Side-chain swaps in a minibinder against a Methanosarcina glycoside hydrolase

The target is a family 15 glycoside hydrolase from Methanosarcina, possibly a single domain of it. The site is a mostly helical surface where exposed hydrophobic side chains lie among charged ones.

Target sequence: MPVESYDLWEERRGIFTFTASAVYRGLLSGEKLSRLVGDKETYKTCILRYSKLKKAILKELYDNERGIFLRGINYKNHNIKNKSLDRTVDSSVYGIFEFNLLPADEPRVIRTMRNLEQKLWVPETGGLARYENDFYYRQEGRTKSNPWLICTLWLAKWYIAKAKEIKDLEKALELINWVADNSLETGIMPEQIDSLTGEPLSVAPLTWSHAEFVDTIIRYQEKKKALYEN

Starting binder, 76 residues: GDSFESFIDLSDEEERKELISALKSSAASFWVDKIGKKNPKNAEILIEQLSKIAKSSGENNPYIEAYIRRLRKYIS

The two are predicted to dock like this:
């Protein structure tokens, strides 16, 4: 497992599913580049390391009781036997499929993504919140977390990745359109919107929102093209 | 000889796609430097192979051009 770090939201320390999956993808990159050059020593090292890491993620970051991946874990006093689980439902666990640890249609990924879709969906406005009990920029009197454009796009990416035929892309397009509809009239994309009124909150523009939107559109178009050619 | 022979099939579209995806990861920069610094011949092979991928992909790959520029420093 990698060492402790801050989470994707920069709010807490631990060993997180997102970060561990990103390290796994980095080792996959090492394998591909070492094969491209013919460096068999680096190639074998990368395979050994990412194989051990994958086993550790599936063992330590998977919640067998709920059948989904955890946000993270902590080892108290750096003792492997003193492990605490972060069971908070968090959209960042999408990293499991995004960083190629498991396919998007793998049963554990499906359960994880359906659970976060159910738990984090904001019914009044649509859109997906970051994680359970997120109070960041929550307006007075609200009982729901604010939906984030990027988290909604990560859900769209899941629907794109697992699609087997054209009709499977309908939900992804709905999510993409939701993001476009909740941008400012100028096309500027905020970080999040109010869970009740839909008013943009926090930073606008957020470069991250724009980057995720473009990337999601490209993936949608590539998948649609691939499905038509079959 | 053998240590510099590629064993990725670049004619396989899926292997090419997986390689391009790997090159987009934030860790690719580290591996380009690590493999390229091992010796100048690794840097030469990487530049040649990355140039072929950029040409054959038909896509704009500015990160590949950045890697090629960095690698040239290891052979000059």
């Amino acid at each position: 497992m990698p060492v402790e770090s801050y989470d994707l939201w920069e709010e807490r320390r631990g060993i997180f599913t997102f970060t561990a999956s990103a390290v796994y993808r980095g080792l996959l990159s090492g394998e591909k580049l070492s094969r491209l050059v013919g460096d068999k020593e680096t190639y074998k090292t990368c395979i050994l390391r990412y194989s051990k890491l994958k086993k550790a993620i599936l063992k330590e970051l998977y919640d067998n009781e709920r059948g989904i991946f955890l946000r993270g874990i902590n080892y108290k006093n750096h003792n492997i036997k003193n492990k605490s689980l972060d069971r908070t439902v968090d959209s960042s666990v999408y990293g499991i499929f995004e960083f190629n640890l498991l396919p998007a249609d793998e049963p554990r990924v499906i359960r994880t993504m359906r659970n976060l879709e159910q738990k984090l969906w904001v019914p009044e406005t649509g859109g997906l919140a970051r994680y359970e009990n997120d109070f960041y920029y929550r307006q007075e009197g609200r009982t729901k977390s604010n939906p984030w454009l990027i988290c909604t796009l990560w859900l769209a990416k899941w629907y794109i990745a697992k699609a087997k035929e054209i009709k499977d892309l309908e939900k992804a397009l709905e999510l993409i359109n939701w993001v476009a509809d909740n941008s400012l009239e100028t096309g500027i994309m905020p970080e999040q919107i109010d869970s009740l009124t839909g008013e943009p909150l926090s930073v606008a523009p957020l470069t991250w929102s724009h980057a995720e939107f473009v990337d999601t559109i490209i993936r949608y178009q590539e998948k649609k093209k691939a499905l038509y050619e079959n | 000889g053998d240590s510099f022979e590629s064993f990725i099939d670049l004619s396989d579209e899926e292997e090419r796609k997986e390689l391009i995806s790997a090159l987009k990861s934030s860790a690719a920069s580290f591996w380009v430097d690590k493999i390229g610094k091992k010796n100048p011949k690794n840097a030469e092979i990487l530049i040649e192979q990355l140039s072929k991928i950029a040409k054959s992909s038909g896509e704009n790959n500015p990160y590949i051009e950045a890697y090629i520029r960095r690698l040239r420093k290891y052979i000059s």

Initially, the binder's three helices cover target Leu33, Leu36 and Val37, while its N-terminal loop runs past target Arg35. Target Arg25, Lys32, Asp39 and Lys40 supply further charges. All structures and outcomes here are computed, and none is measured in an experiment. Each design is made from and compared with the baseline, the best binder up to that point.

1. With E5L and A28L, the binder is predicted to bind less readily. Beforehand, Glu5 in its loop only grazes target Gly38, and Ala28 in helix 2 grazes target Leu33. The variant cannot be placed reliably, so contacts do not show which swap is responsible.

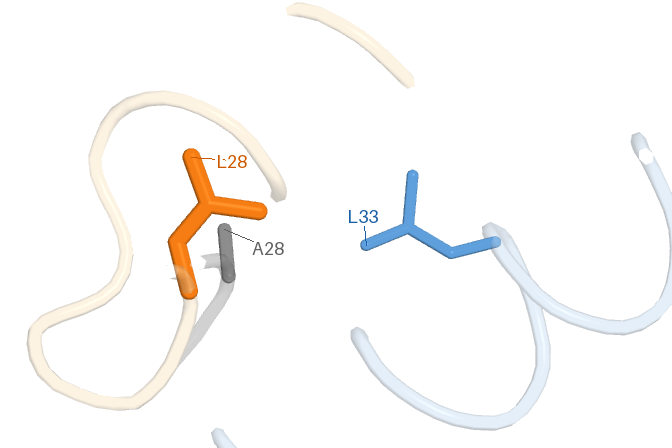
A28L beside target Leu33, with the old side chain gray, the new one orange and target residues blue, as in all close-ups. In every panel, a dashed line is a polar contact in that particular model; the description keeps to bonds found in a majority of the models.

2. Given E5Q and E59D, the model expects essentially unaltered binding. Binder Gln5 only brushes target Arg35, and shortening loop residue 59 ends a close approach to the like-charged target Glu222. That repulsion apparently costs little, and neither swap is kept.

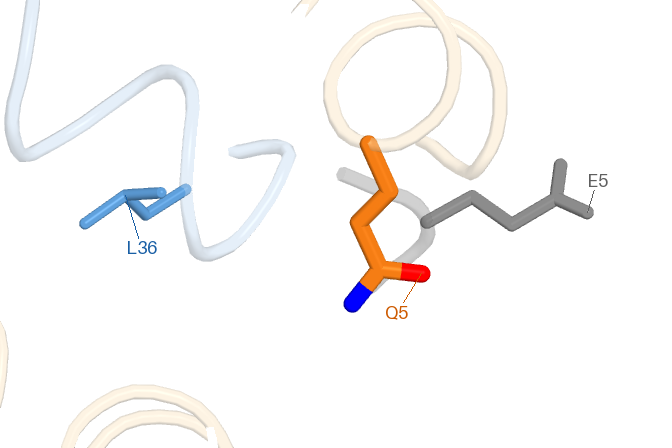
E5Q near target Leu36, with the old binder laid onto the new pose.

3. According to the structural model, A22D increases binding. In binder helix 1, Ala22 rests against target Ser29 and Lys32. Asp22 still touches and hydrogen-bonds to Ser29 and adds a salt bridge to target Arg25. This charge pairing plausibly outweighs the contacts lost by binder Phe7 and Leu19. The design becomes the baseline.

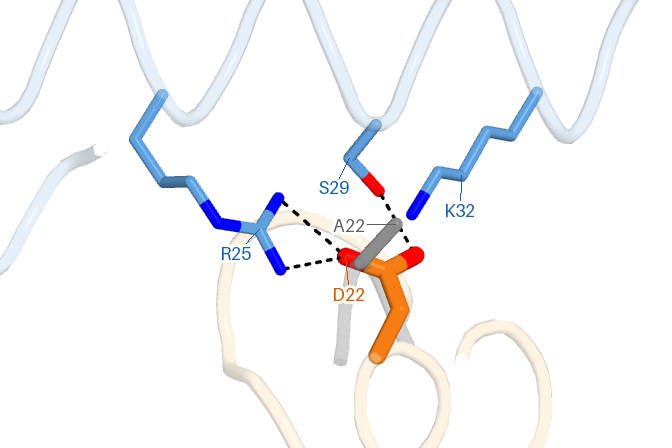
A22D with target Arg25, Ser29 and Lys32.

4. The I35F and L46F form is predicted to grip about as tightly. In binder helix 2, Phe35 keeps the isoleucine's contacts with target Leu33, Ser34, Val37 and Thr42 and adds Asp39. In helix 3, Phe46 extends beyond target Val37 to Leu33 and Leu36. Losses elsewhere, including binder Asn42 against Val37, may offset the extra packing. The baseline stands.

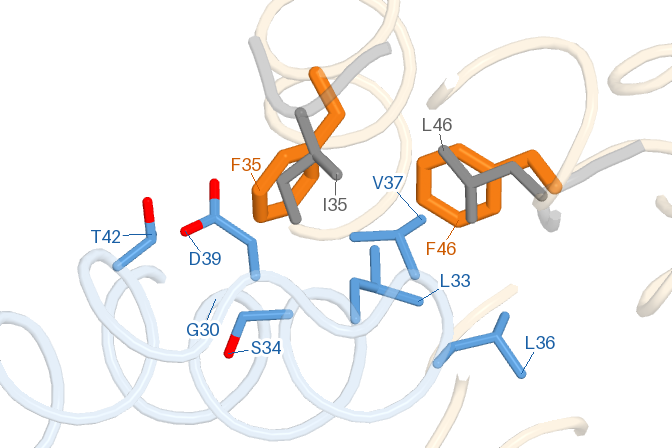
I35F and L46F with target Leu33, Ser34, Leu36, Val37, Asp39 and Thr42.

5. Carrying I35F and I45D, the binder is expected to bind far less readily. Both isoleucines touch target Val37 in the baseline, and the variant has no dependable pose. A charge on helix 3 beside this valine may be costly in this particular combination, but neither swap is isolated. Both are dropped.

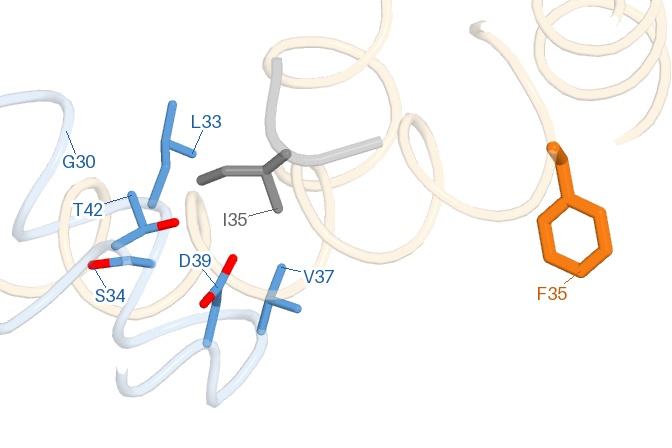
I35F laid onto the earlier pose, near target Leu33, Val37 and Thr42.

6. Given L19I, expected binding is about the same. Either isomer at this helix 1 position lies against target Leu36, which suggests that the contact tolerates different branching. The binder retains Leu19.

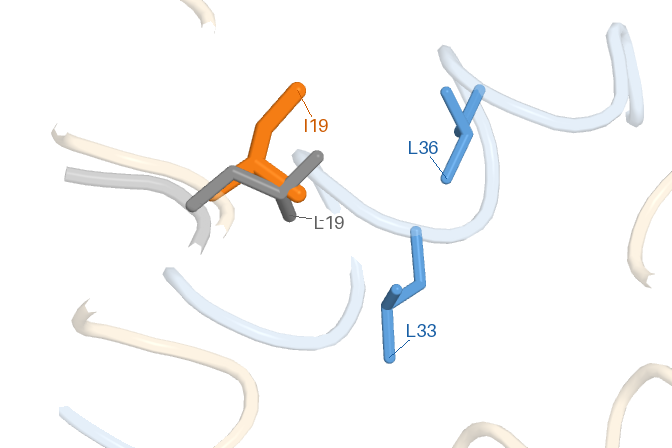
L19I with target Leu33 and Leu36.

7. In the model, Q49V decreases binding. Both side chains reach from helix 3 to target Leu36, but binder Ile8 loses contact with target Arg35, and binder Trp31 with target Leu33. The short, beta-branched valine, less suited to helices, may disturb how the binder sits. Gln49 stays.

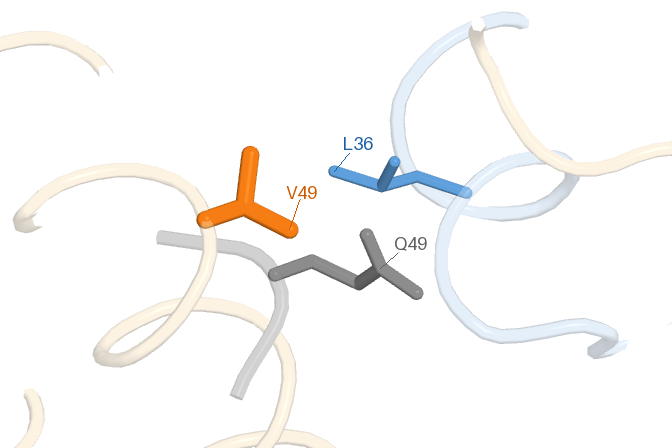
Q49V with target Leu36.

8. The N42Y and I45D form is predicted to grip more tightly. In binder helix 3, Asn42 touches only target Val37, whereas Tyr42 spans Val37 and Asp39. Binder Asp45 keeps the isoleucine's contact with Val37. The broader aromatic surface is a plausible cause, although the swaps are not separated, and Asp45 is evidently acceptable here despite design 5. Both enter the baseline.

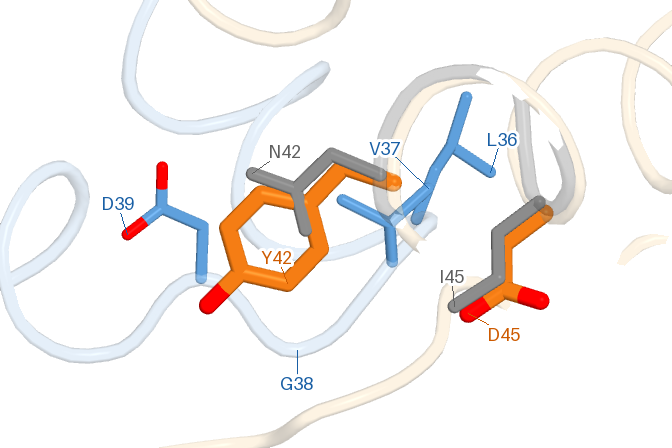
N42Y and I45D with target Leu36, Val37, Gly38 and Asp39.

9. With F4G, the modelled binder engages the target more readily. Its loop residue Phe4 lies against target Gly38, Lys40 and Tyr43, while Gly4 makes no lasting contact. The contacts do not explain the gain, though glycine might let the loop settle more easily. The swap is carried forward.

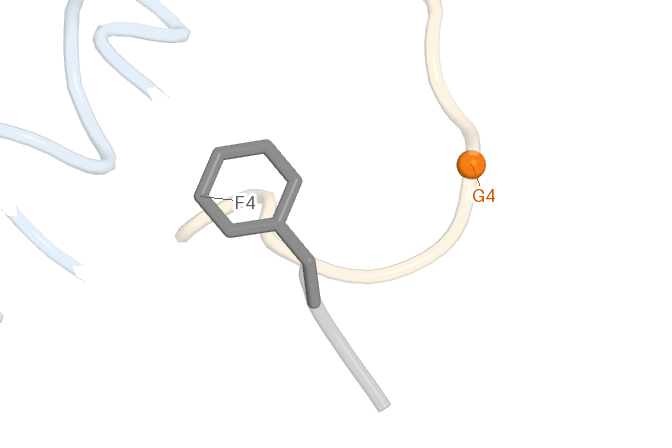
F4G, with the old binder laid onto the new pose and no target residue close enough to draw.

10. Given F7I and V32A, the model expects greatly diminished binding. In the binder's loop, Ile7 meets target Arg35 more fully than Phe7 does, and helix 2 position 32 skims target Leu33 before and after. Binder Asp22 trades its hydrogen bond with target Ser29 for a salt bridge with target Lys32. These modest changes do not readily account for so large a loss, and the pair is discarded.

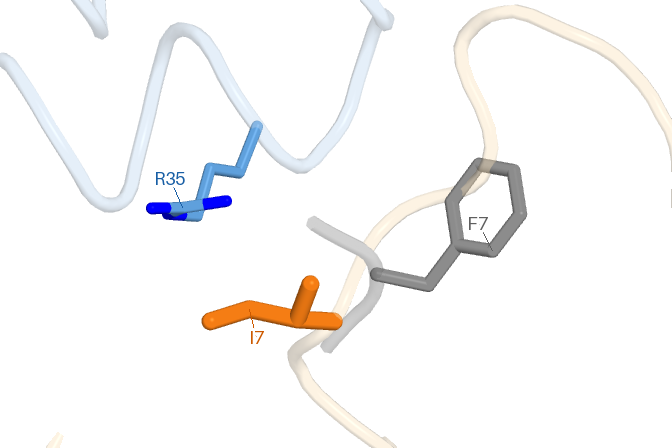
F7I with target Arg35.

11. According to the model, F7Y and S21D leave binding largely unaffected. Binder Tyr7 remains aromatic and lightly touches target Arg35 through Gly38. Position 21 in helix 1 has no stable target partner as either serine or aspartate. Neither swap is adopted.

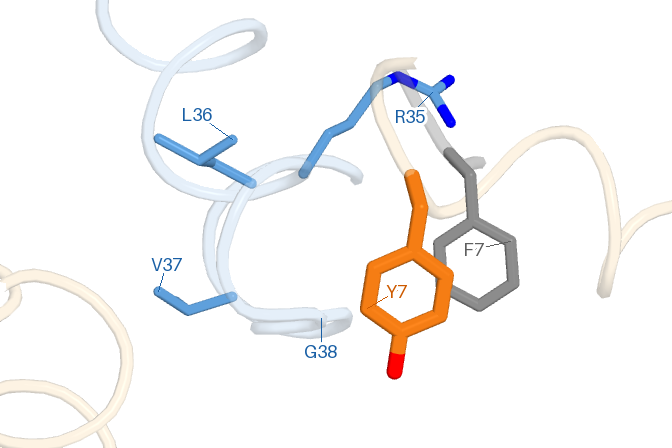
F7Y with target Arg35, Leu36, Val37 and Gly38.

12. The Q49E form is computed to grip about as tightly. Binder Glu49 rests on target Leu36, which Gln49 only grazes in this baseline. Together with design 7, this suggests that length and shape matter more here than charge. The baseline is unchanged.

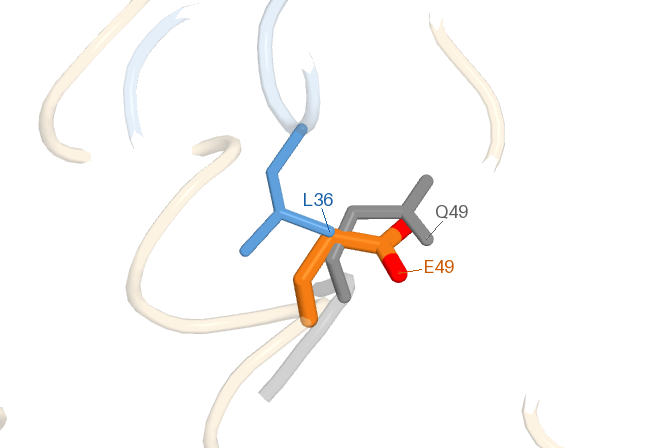
Q49E with target Leu36.

13. Bearing E5D and I8L, the binder is predicted to bind much as before. In its loop, the shorter Asp5 gives up a salt bridge to target Lys40, and Leu8 keeps target Lys32 but loses Leu36. These contacts appear dispensable, and the swaps are not retained.

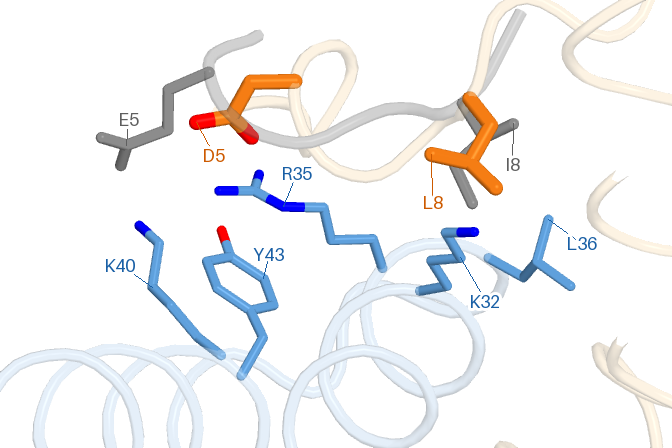
E5D and I8L with target Lys32, Arg35, Leu36, Lys40 and Tyr43.

14. Given L19A and W31L, expected binding falls sharply. In the baseline, binder Leu19 covers target Leu36. Trp31, in binder helix 2, lies over target Ser29, Gly30, Thr42 and Cys46 and hydrogen-bonds to the Gly26 backbone. Leucine offers neither the flat ring nor its NH donor, and alanine has little reach, so either swap could explain why no reliable pose emerges. Both are rejected.

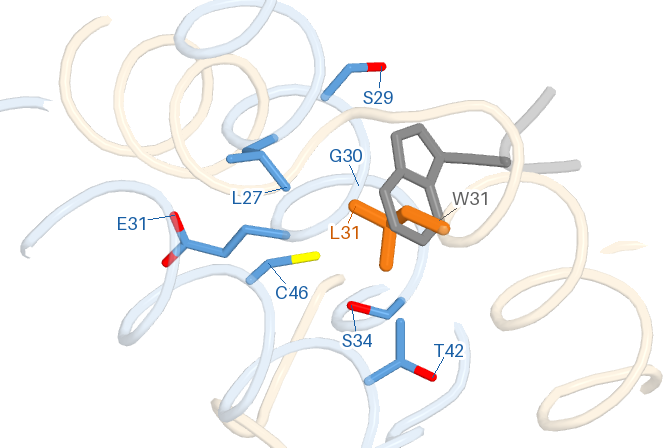
W31L laid onto the earlier pose, near target Ser29, Gly30, Thr42 and Cys46.

15. According to the structural model, S21D and I35F increase binding. Binder Asp21 has no steady partner, but Phe35 reaches target Val37, Asp39 and Thr42, where Ile35 now touches only Leu33 and Ser34. The pose shifts, and binder Ser6 gains hydrogen bonds to the backbone of target Arg35 and Leu36. Neither swap accompanies a gain in designs 4, 5 or 11, so the benefit probably depends on the surrounding residues. Both join the baseline.

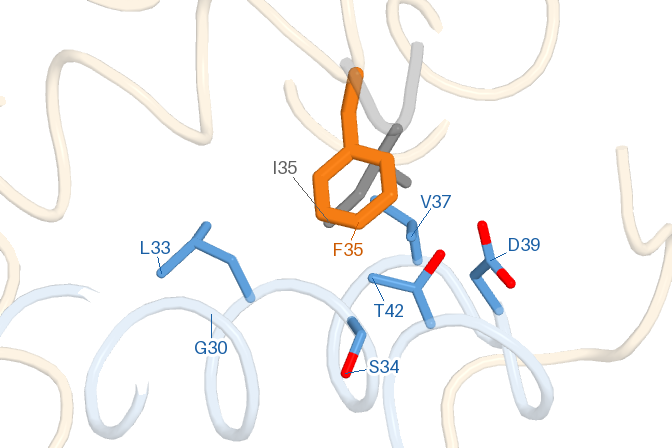
I35F with target Leu33, Ser34, Val37, Asp39 and Thr42.

16. The E5I and L46F form is predicted to grip far less tightly. Binder position 5 still only brushes target Gly38, while Phe46 adds target Leu33 to the leucine's contacts with Leu36 and Val37. Binder Ser6 loses its packing against Leu36. Since L46F is tolerated in design 4 and design 1 also makes position 5 hydrophobic, E5I is suspect, though unproven. Neither swap is kept.

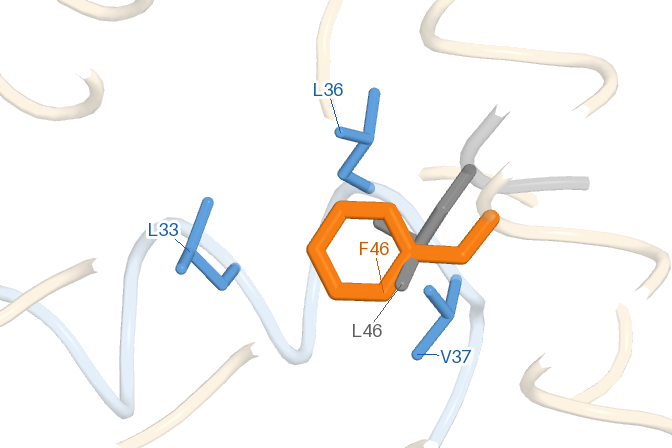
L46F with target Leu33, Leu36 and Val37.

17. With L46E, the binder is expected to bind far less readily. Its Leu46 sits against target Leu36 and Val37, and the glutamate variant cannot be positioned with confidence. Burying a carboxylate against these nonpolar side chains is the likely penalty. Leu46 stays.

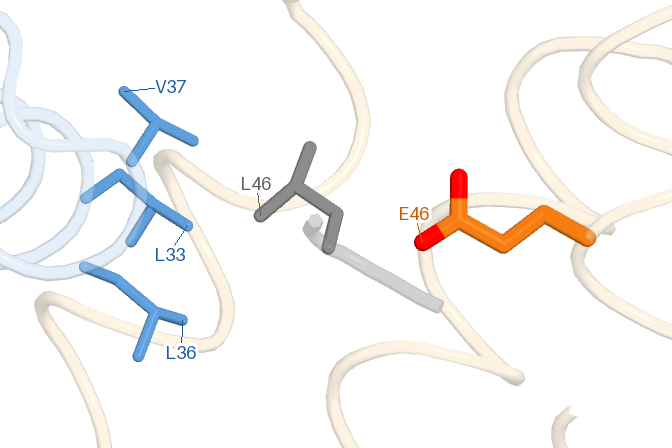
L46E laid onto the earlier pose, near target Leu33, Leu36 and Val37.

The best binder overall is design 15, which carries F4G, S21D, A22D, I35F, N42Y and I45D. Its predicted binding is far better than that of the starting binder, and its interface is modelled with confidence.

Final sequence: GDSGESFIDLSDEEERKELIDDLKSSAASFWVDKFGKKNPKYAEDLIEQLSKIAKSSGENNPYIEAYIRRLRKYIS

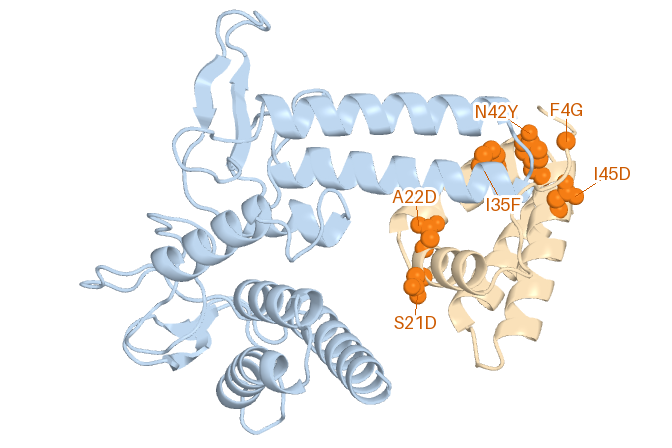
The final complex, with the target pale blue, the binder pale orange and side chains that differ from the start as orange spheres.

The predictions favor a binder that covers target Leu33, Leu36 and Val37 with nonpolar side chains. Binder Trp31, Phe35 and Tyr42 provide broad aromatic surfaces, supported by aliphatic Leu19 and Leu46 and a long, glutamine-like side chain at position 49. Around this patch the charges are complementary. Binder Asp22 against target Arg25 has the most direct support, while binder Glu15 and Lys38 pair with target Arg35 and Asp39, respectively. In the binder's loop, the predictions favor glycine at position 4 and, on evidence from paired swaps only, a polar residue at 5 and an aromatic one at 7. They disfavor glutamate at 46, valine at 49, and shrinking positions 19 and 31 together.